A binder for this site on a DUF5063 domain-containing protein from Gammaproteobacteria faces a mixed chemical problem. Aromatic and aliphatic side chains lie among acidic and basic ones, so covering the nonpolar surface also means approaching charges of both signs.

Target sequence: MSPQIEELQALARNYCELVESLQEGNTQWLQEVAGLLPRLHAAVAALNLPTPRNCHYTAADLDARFELYTYLRQLLGERDSYWMEYDVAGDGQSMSGSLADDLTDIYCELKSGLNMLDGHPQRAVEGWHLGFHLHWGQHLLDAERHLYDLNARNQLAT

Starting minibinder, 65 residues: SYVLAQLIQFSKHFIEVIEELEEAIKNGDSPKEIEKLIDAVEYFARKVRRISRDLYREFKAEYLQ

The binder met the target with two helices, and each trial made one or two substitutions in the running best. All structures and outcomes here were computational predictions, not laboratory measurements.

## Trial 1: K36R

K36R, in helix 2, left predicted binding about the same. Both lysine and arginine only grazed target Phe66, so charge and contact were conserved. The starting design remained the running best.

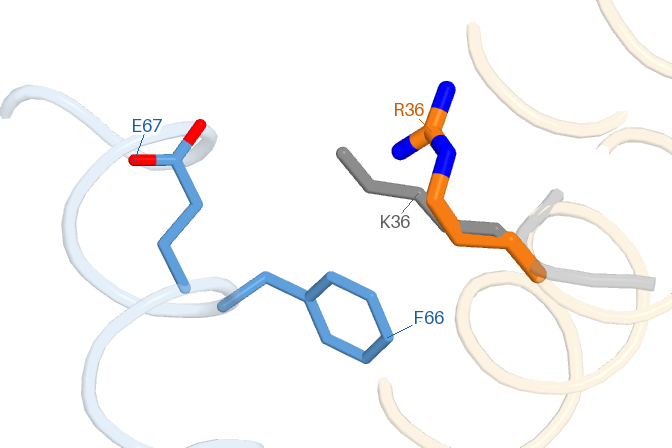
K36R beside target Phe66 and Glu67, with the old side chain gray, the new one orange and target residues blue. Dashes in these pictures mark polar contacts in a single prediction; the text counts only contacts that most of the models share.

## Trial 2: D39I

With D39I in helix 2, the design was predicted to bind worse. Binder Asp39 had rested against target Phe66 and formed a salt bridge with target Arg73. Isoleucine kept only the packing, suggesting that the charge pair was useful.

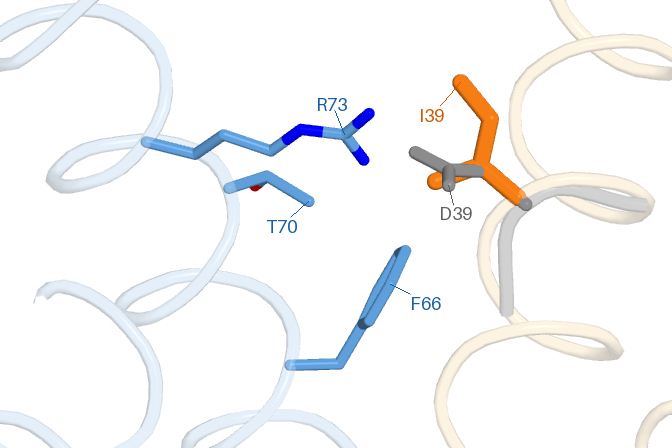
D39I with target Phe66, Thr70 and Arg73.

## Trial 3: R53E

The helix 2 charge reversal R53E made no appreciable difference to predicted binding. Glutamate still lay against target Tyr86 but lost arginine's hydrogen bond to target Gln93. New contacts elsewhere, binder Lys36 with target Phe66 and binder Arg57 with target Gln138, may have compensated.

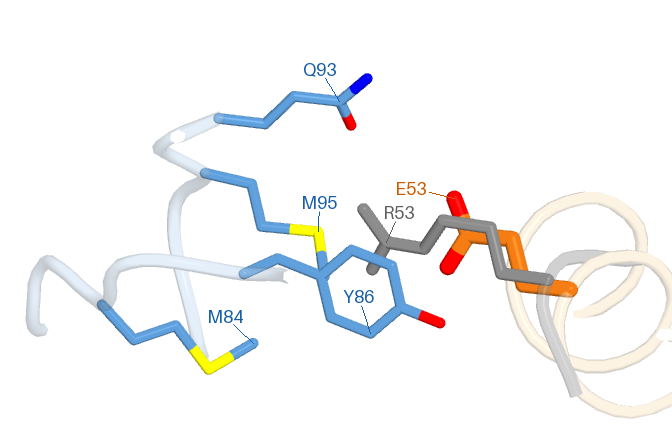
R53E among target Met84, Tyr86, Gln93 and Met95.

## Trial 4: D39E and D54E

D39E and D54E lengthened two acidic side chains in helix 2, and the variant was expected to bind about as well as before. Binder Glu39 kept the salt bridge to target Arg73 but left target Phe66. Binder Glu54 kept the hydrogen bond to target His135 and added packing against it. The changes may have cancelled, or each may have mattered little.

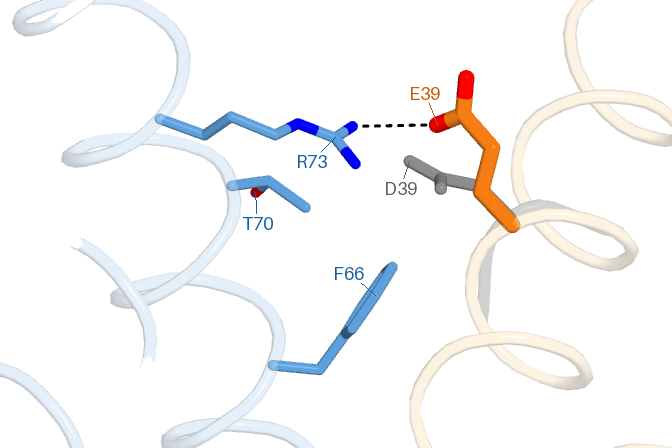
D39E near target Phe66, Thr70 and Arg73.

## Trial 5: Y43V and R53V

Y43V and R53V, both in helix 2, gave what was expected to be a much weaker binder. Binder Tyr43 had hydrogen-bonded to target Arg65 and Asp101 while packing against target Phe66, Tyr69 and Asp101. Valine retained only the two aromatic neighbors. Binder Val53 stayed on target Tyr86 and exchanged the bond to target Gln93 for contact with target Met95. Losing tyrosine's polar reach was a plausible cause, although the pair could not establish that.

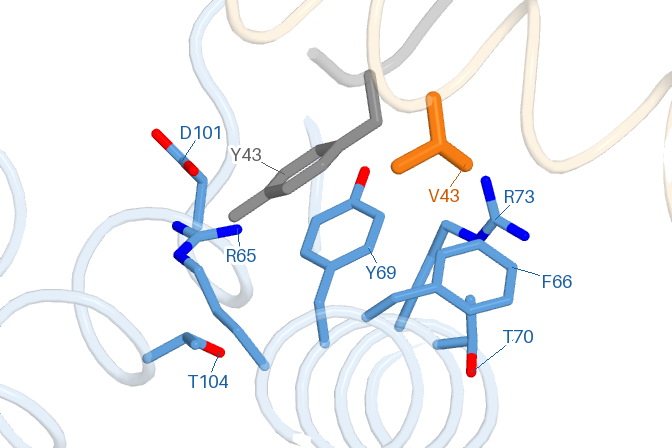
Y43V with target Arg65, Phe66, Tyr69 and Asp101.

## Trial 6: R50Y

Predicted binding held steady after R50Y in helix 2. Arginine's salt bridge to target Asp142 gave way to a ring lying against target Met84, His135, Gln138 and His139. Broader packing apparently replaced the charge pair without improving on it.

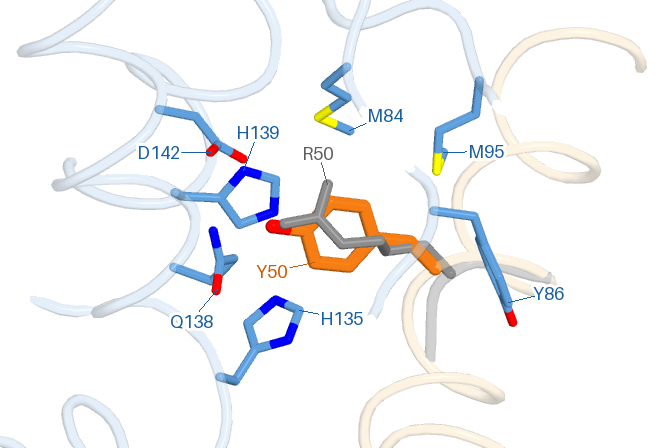
R50Y among target Met84, His135, Gln138, His139 and Asp142.

## Trial 7: R50P

The R50P variant was predicted to bind worse. Proline lost the bridge to target Asp142 and found no lasting contact, while binder Lys47 lost its hydrogen bond to target His139. Unlike tyrosine, proline offered nothing in exchange, and its lack of a backbone NH may also have disturbed the helix.

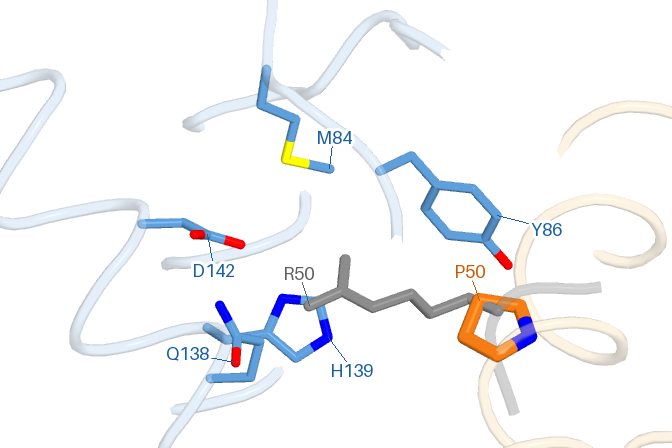
R50P near target Gln138, His139 and Asp142.

## Trial 8: F10M and Y43L

Combining F10M in helix 1 with Y43L in helix 2 produced a design predicted to bind far worse. Binder Phe10 had packed against target Leu62 and Arg65, and binder Tyr43 had bonded to target Arg65 and Asp101. The variant could not be placed reliably on the target, so its new contacts were unknown. Removing both rings may have weakened the docking of both helices.

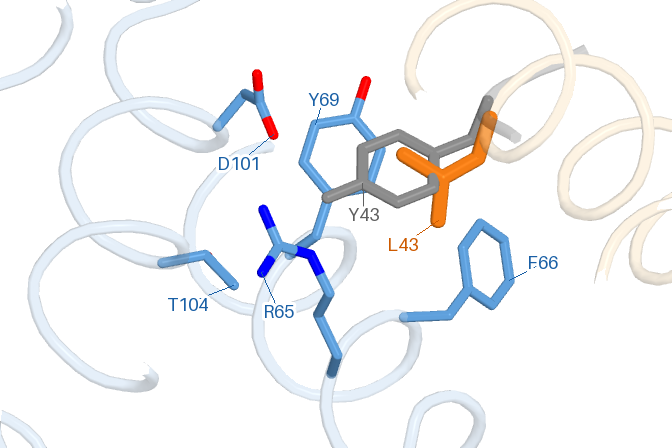
Y43L laid onto the earlier design's pose, with target Arg65, Phe66, Tyr69 and Asp101.

## Trial 9: V3L and D54E

With V3L in helix 1 and D54E in helix 2, the design was predicted to bind better. Binder Val3 had scarcely reached target Leu134, whereas the longer leucine settled against it. Binder Glu54 again added packing to the hydrogen bond with target His135. A closer fit over these adjacent residues probably helped, but neither substitution was tested alone. Both were carried forward in the new running best.

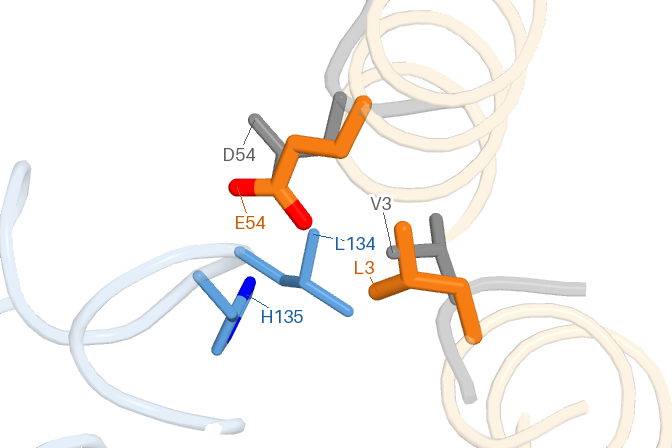
V3L and D54E beside target Leu134 and His135.

## Trial 10: F10S

F10S was expected to make a weaker binder. Phenylalanine had covered target Leu62 and Arg65, but the small, polar serine only brushed the leucine. Binder Lys47 also lost its salt bridge to target Asp101 and hydrogen bond to target His139, suggesting that the ring supported nearby polar contacts too.

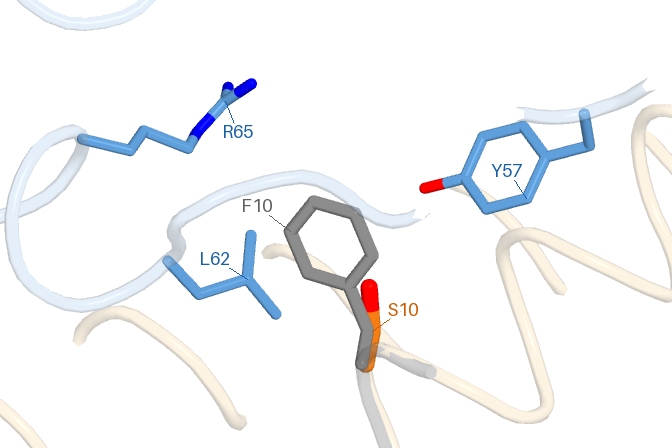
F10S with target Tyr57, Leu62 and Arg65.

## Trial 11: D39E and K47E

After D39E and K47E in helix 2, the design was predicted to bind worse. Binder Lys47, although close to target Arg65, had paired with target Asp101 and hydrogen-bonded to target His139. Glutamate bridged to the arginine but brought negative charge near target Asp101 and Asp105. That repulsion may have outweighed the gain, though binder Glu39 also lost contact with target Phe66.

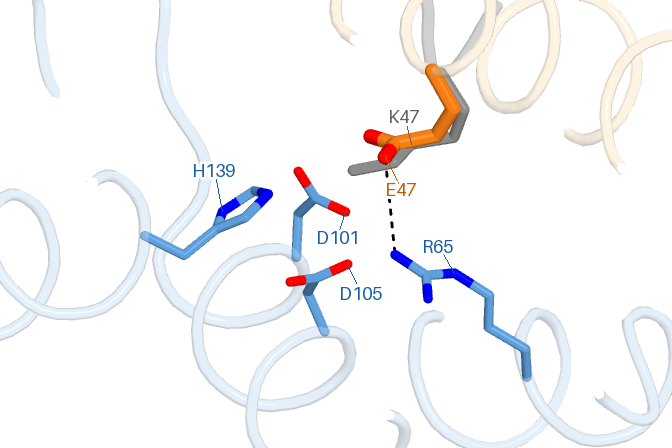
K47E among target Arg65, Asp101, Asp105 and His139.

## Trial 12: Q6I and F44L

Q6I in helix 1 and F44L in helix 2 were together expected to yield a far weaker binder. Binder Ile6 stayed against target Tyr57 but could not make glutamine's hydrogen bond to target Glu109. Binder Phe44 had packed against target Leu62 and Phe66, whereas leucine made no consistent contact. Either loss could have contributed.

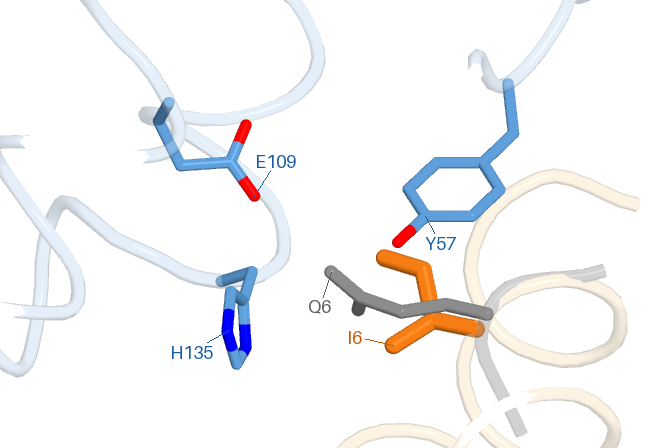
Q6I with target Tyr57, Glu109 and His135.

## Trial 13: K36M and E62W

K36M and E62W, toward opposite ends of helix 2, left predicted affinity essentially unchanged. Methionine lay against target Phe66, as lysine did in the running best. Tryptophan packed against target Arg53, which glutamate had only skimmed, but the added contact brought no evident benefit.

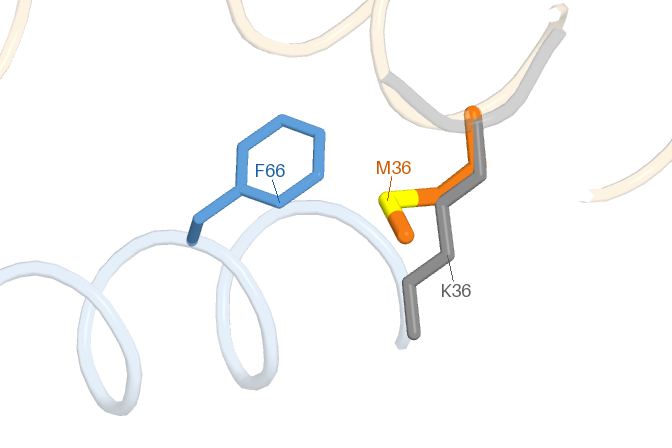
K36M beside target Phe66.

## Trial 14: Y2L and K47D

The variant carrying Y2L in helix 1 and K47D in helix 2 was predicted to bind much worse. Binder Leu2 kept most of tyrosine's packing but lost contact with target Gly131 and the hydrogen bond to target Glu109. Binder Asp47 paired with target Arg65 while facing the like charge of target Asp101, formerly lysine's partner. Both changes looked unfavorable, and their costs could not be separated.

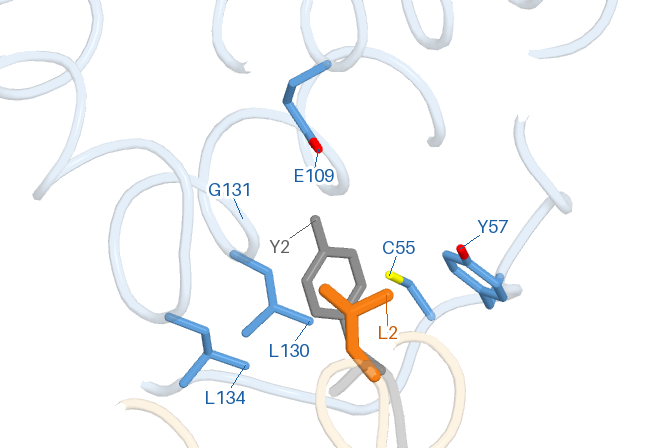
Y2L among target Cys55, Tyr57, Glu109, Leu130, Gly131 and Leu134.

## Trial 15: Q6I

On its own, Q6I had little effect on predicted binding. Contact with target Tyr57 persisted, the bond to target Glu109 disappeared, and binder Lys47 gained a salt bridge to target Asp105. This tolerance pointed to F44L, alone or in combination, as the source of the large loss in trial 12.

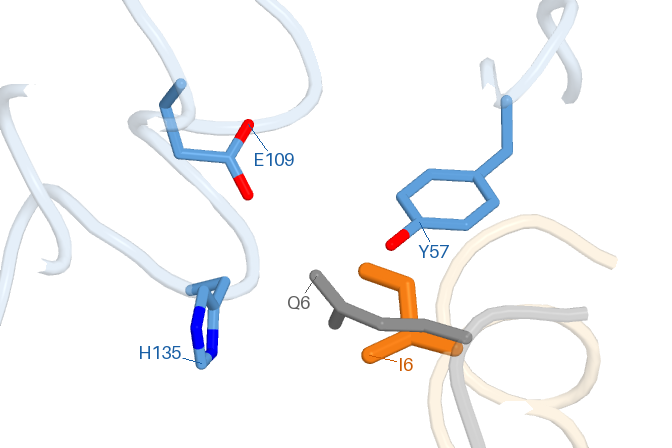
Q6I near target Tyr57, Glu109 and His135.

## Trial 16: Q6L

Q6L gave a binder expected to be about as strong as the running best. Leucine kept the contact with target Tyr57 and traded the hydrogen bond to target Glu109 for packing against target His135, apparently an even exchange.

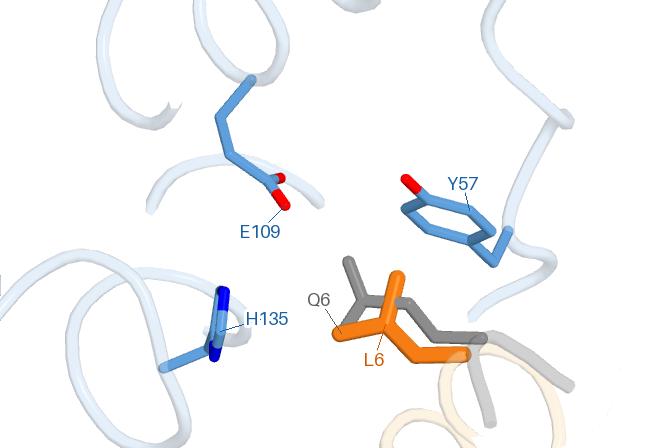
Q6L with target Tyr57, Glu109 and His135.

## Trial 17: Q9W and F10V

Q9W and F10V, neighbors in helix 1, were predicted to make binding worse. Binder Gln9 had hydrogen-bonded to target Tyr57 and the backbone of target Ala60. Tryptophan packed against target Tyr57 and Ala59 without those bonds. Binder Val10, like serine earlier, hardly reached target Leu62, so lost packing and lost hydrogen bonds were both plausible causes.

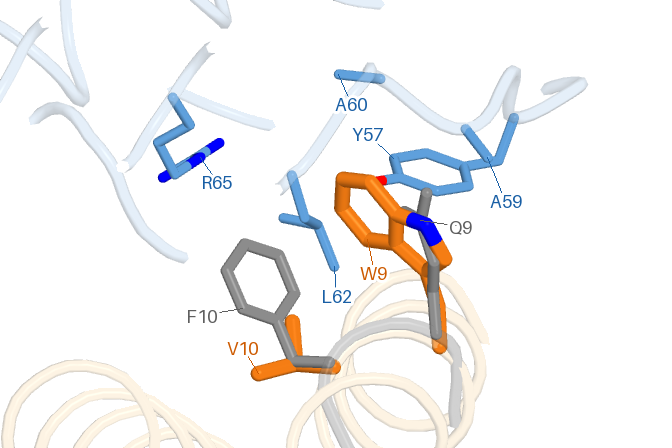
Q9W and F10V with target Tyr57, Ala59, Ala60, Leu62 and Arg65.

## Trial 18: Y43L

Y43L alone was expected to produce a much weaker binder. Like valine, leucine still touched target Phe66 and Tyr69 but lost the hydrogen bonds to target Arg65 and Asp101, along with packing against that aspartate. This trial isolated the position and suggested that aliphatic packing could not replace a ring tipped with a hydroxyl.

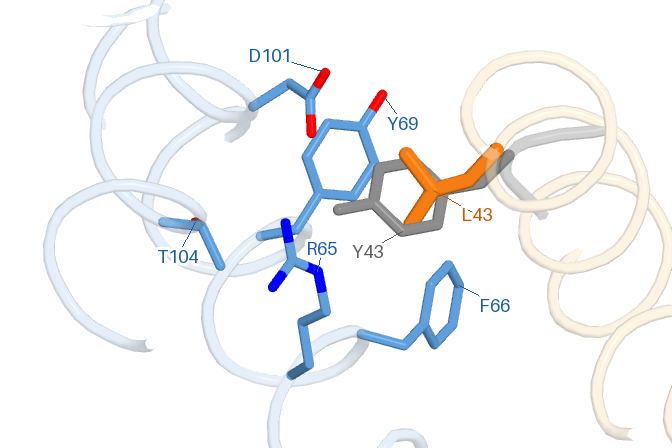
Y43L among target Arg65, Phe66, Tyr69, Asp101 and Thr104.

## Trial 19: Q6M

With Q6M, the design was predicted to bind better and became the running best. Methionine gave up the bond to target Glu109 and lay against target Tyr57 and His135. Leucine had the same partners without a gain, so those contacts alone did not explain the result. Methionine's flexible, unbranched chain may have let its neighbors settle: binder Gln9 now hydrogen-bonded to the backbone of target Tyr57 and Ala59, and binder Phe10 reached target Tyr57.

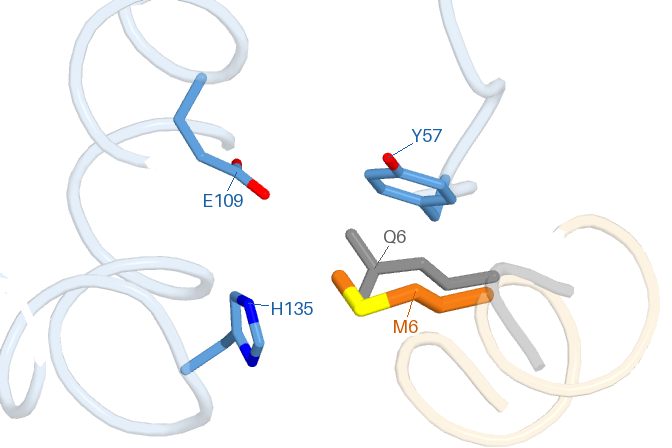
Q6M beside target Tyr57, Glu109 and His135.

## What this target wants

The best design overall carried V3L, Q6M and D54E. It was predicted to bind better than the starting design, with a confidently modelled interface.

Final sequence: SYLLAMLIQFSKHFIEVIEELEEAIKNGDSPKEIEKLIDAVEYFARKVRRISRELYREFKAEYLQ

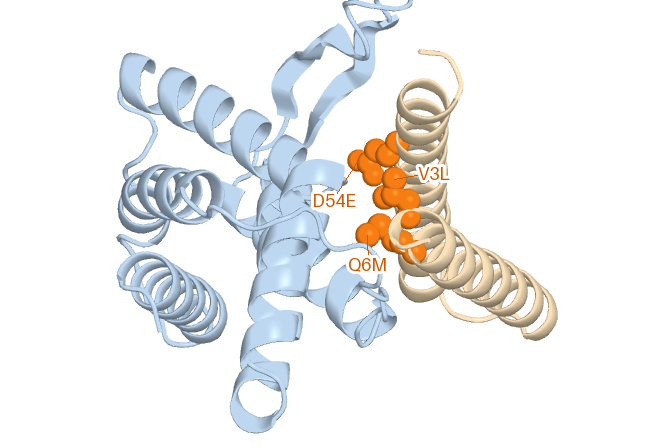
The final complex, with the target pale blue, the binder pale orange and the V3L, Q6M and D54E side chains as orange spheres.

The predictions favored an aromatic center on the binder. Tyr43 had the clearest support, joining packing on target Phe66 and Tyr69 to hydrogen bonds with target Arg65 and Asp101. Binder Phe10 and, by inference, Phe44 were preferred over target Leu62. Every variant that removed one of these rings fared worse.

Around that center, the predictions favored an acid at binder position 39 facing target Arg73. Paired substitutions also supported keeping binder Lys47 near target Asp101 and Asp105, along with the hydrogen-bonding binder residues Tyr2 and Gln9. An acid at binder position 47 looked best avoided, as did proline at 50, where arginine and tyrosine both served. Binder positions 36, 53 and 62 tolerated some change.

The predicted gains came from modest extensions of reach: binder Leu3 and Glu54 together over target Leu134 and His135, and at binder position 6 a flexible methionine, rather than a branched side chain, against target Tyr57 and His135.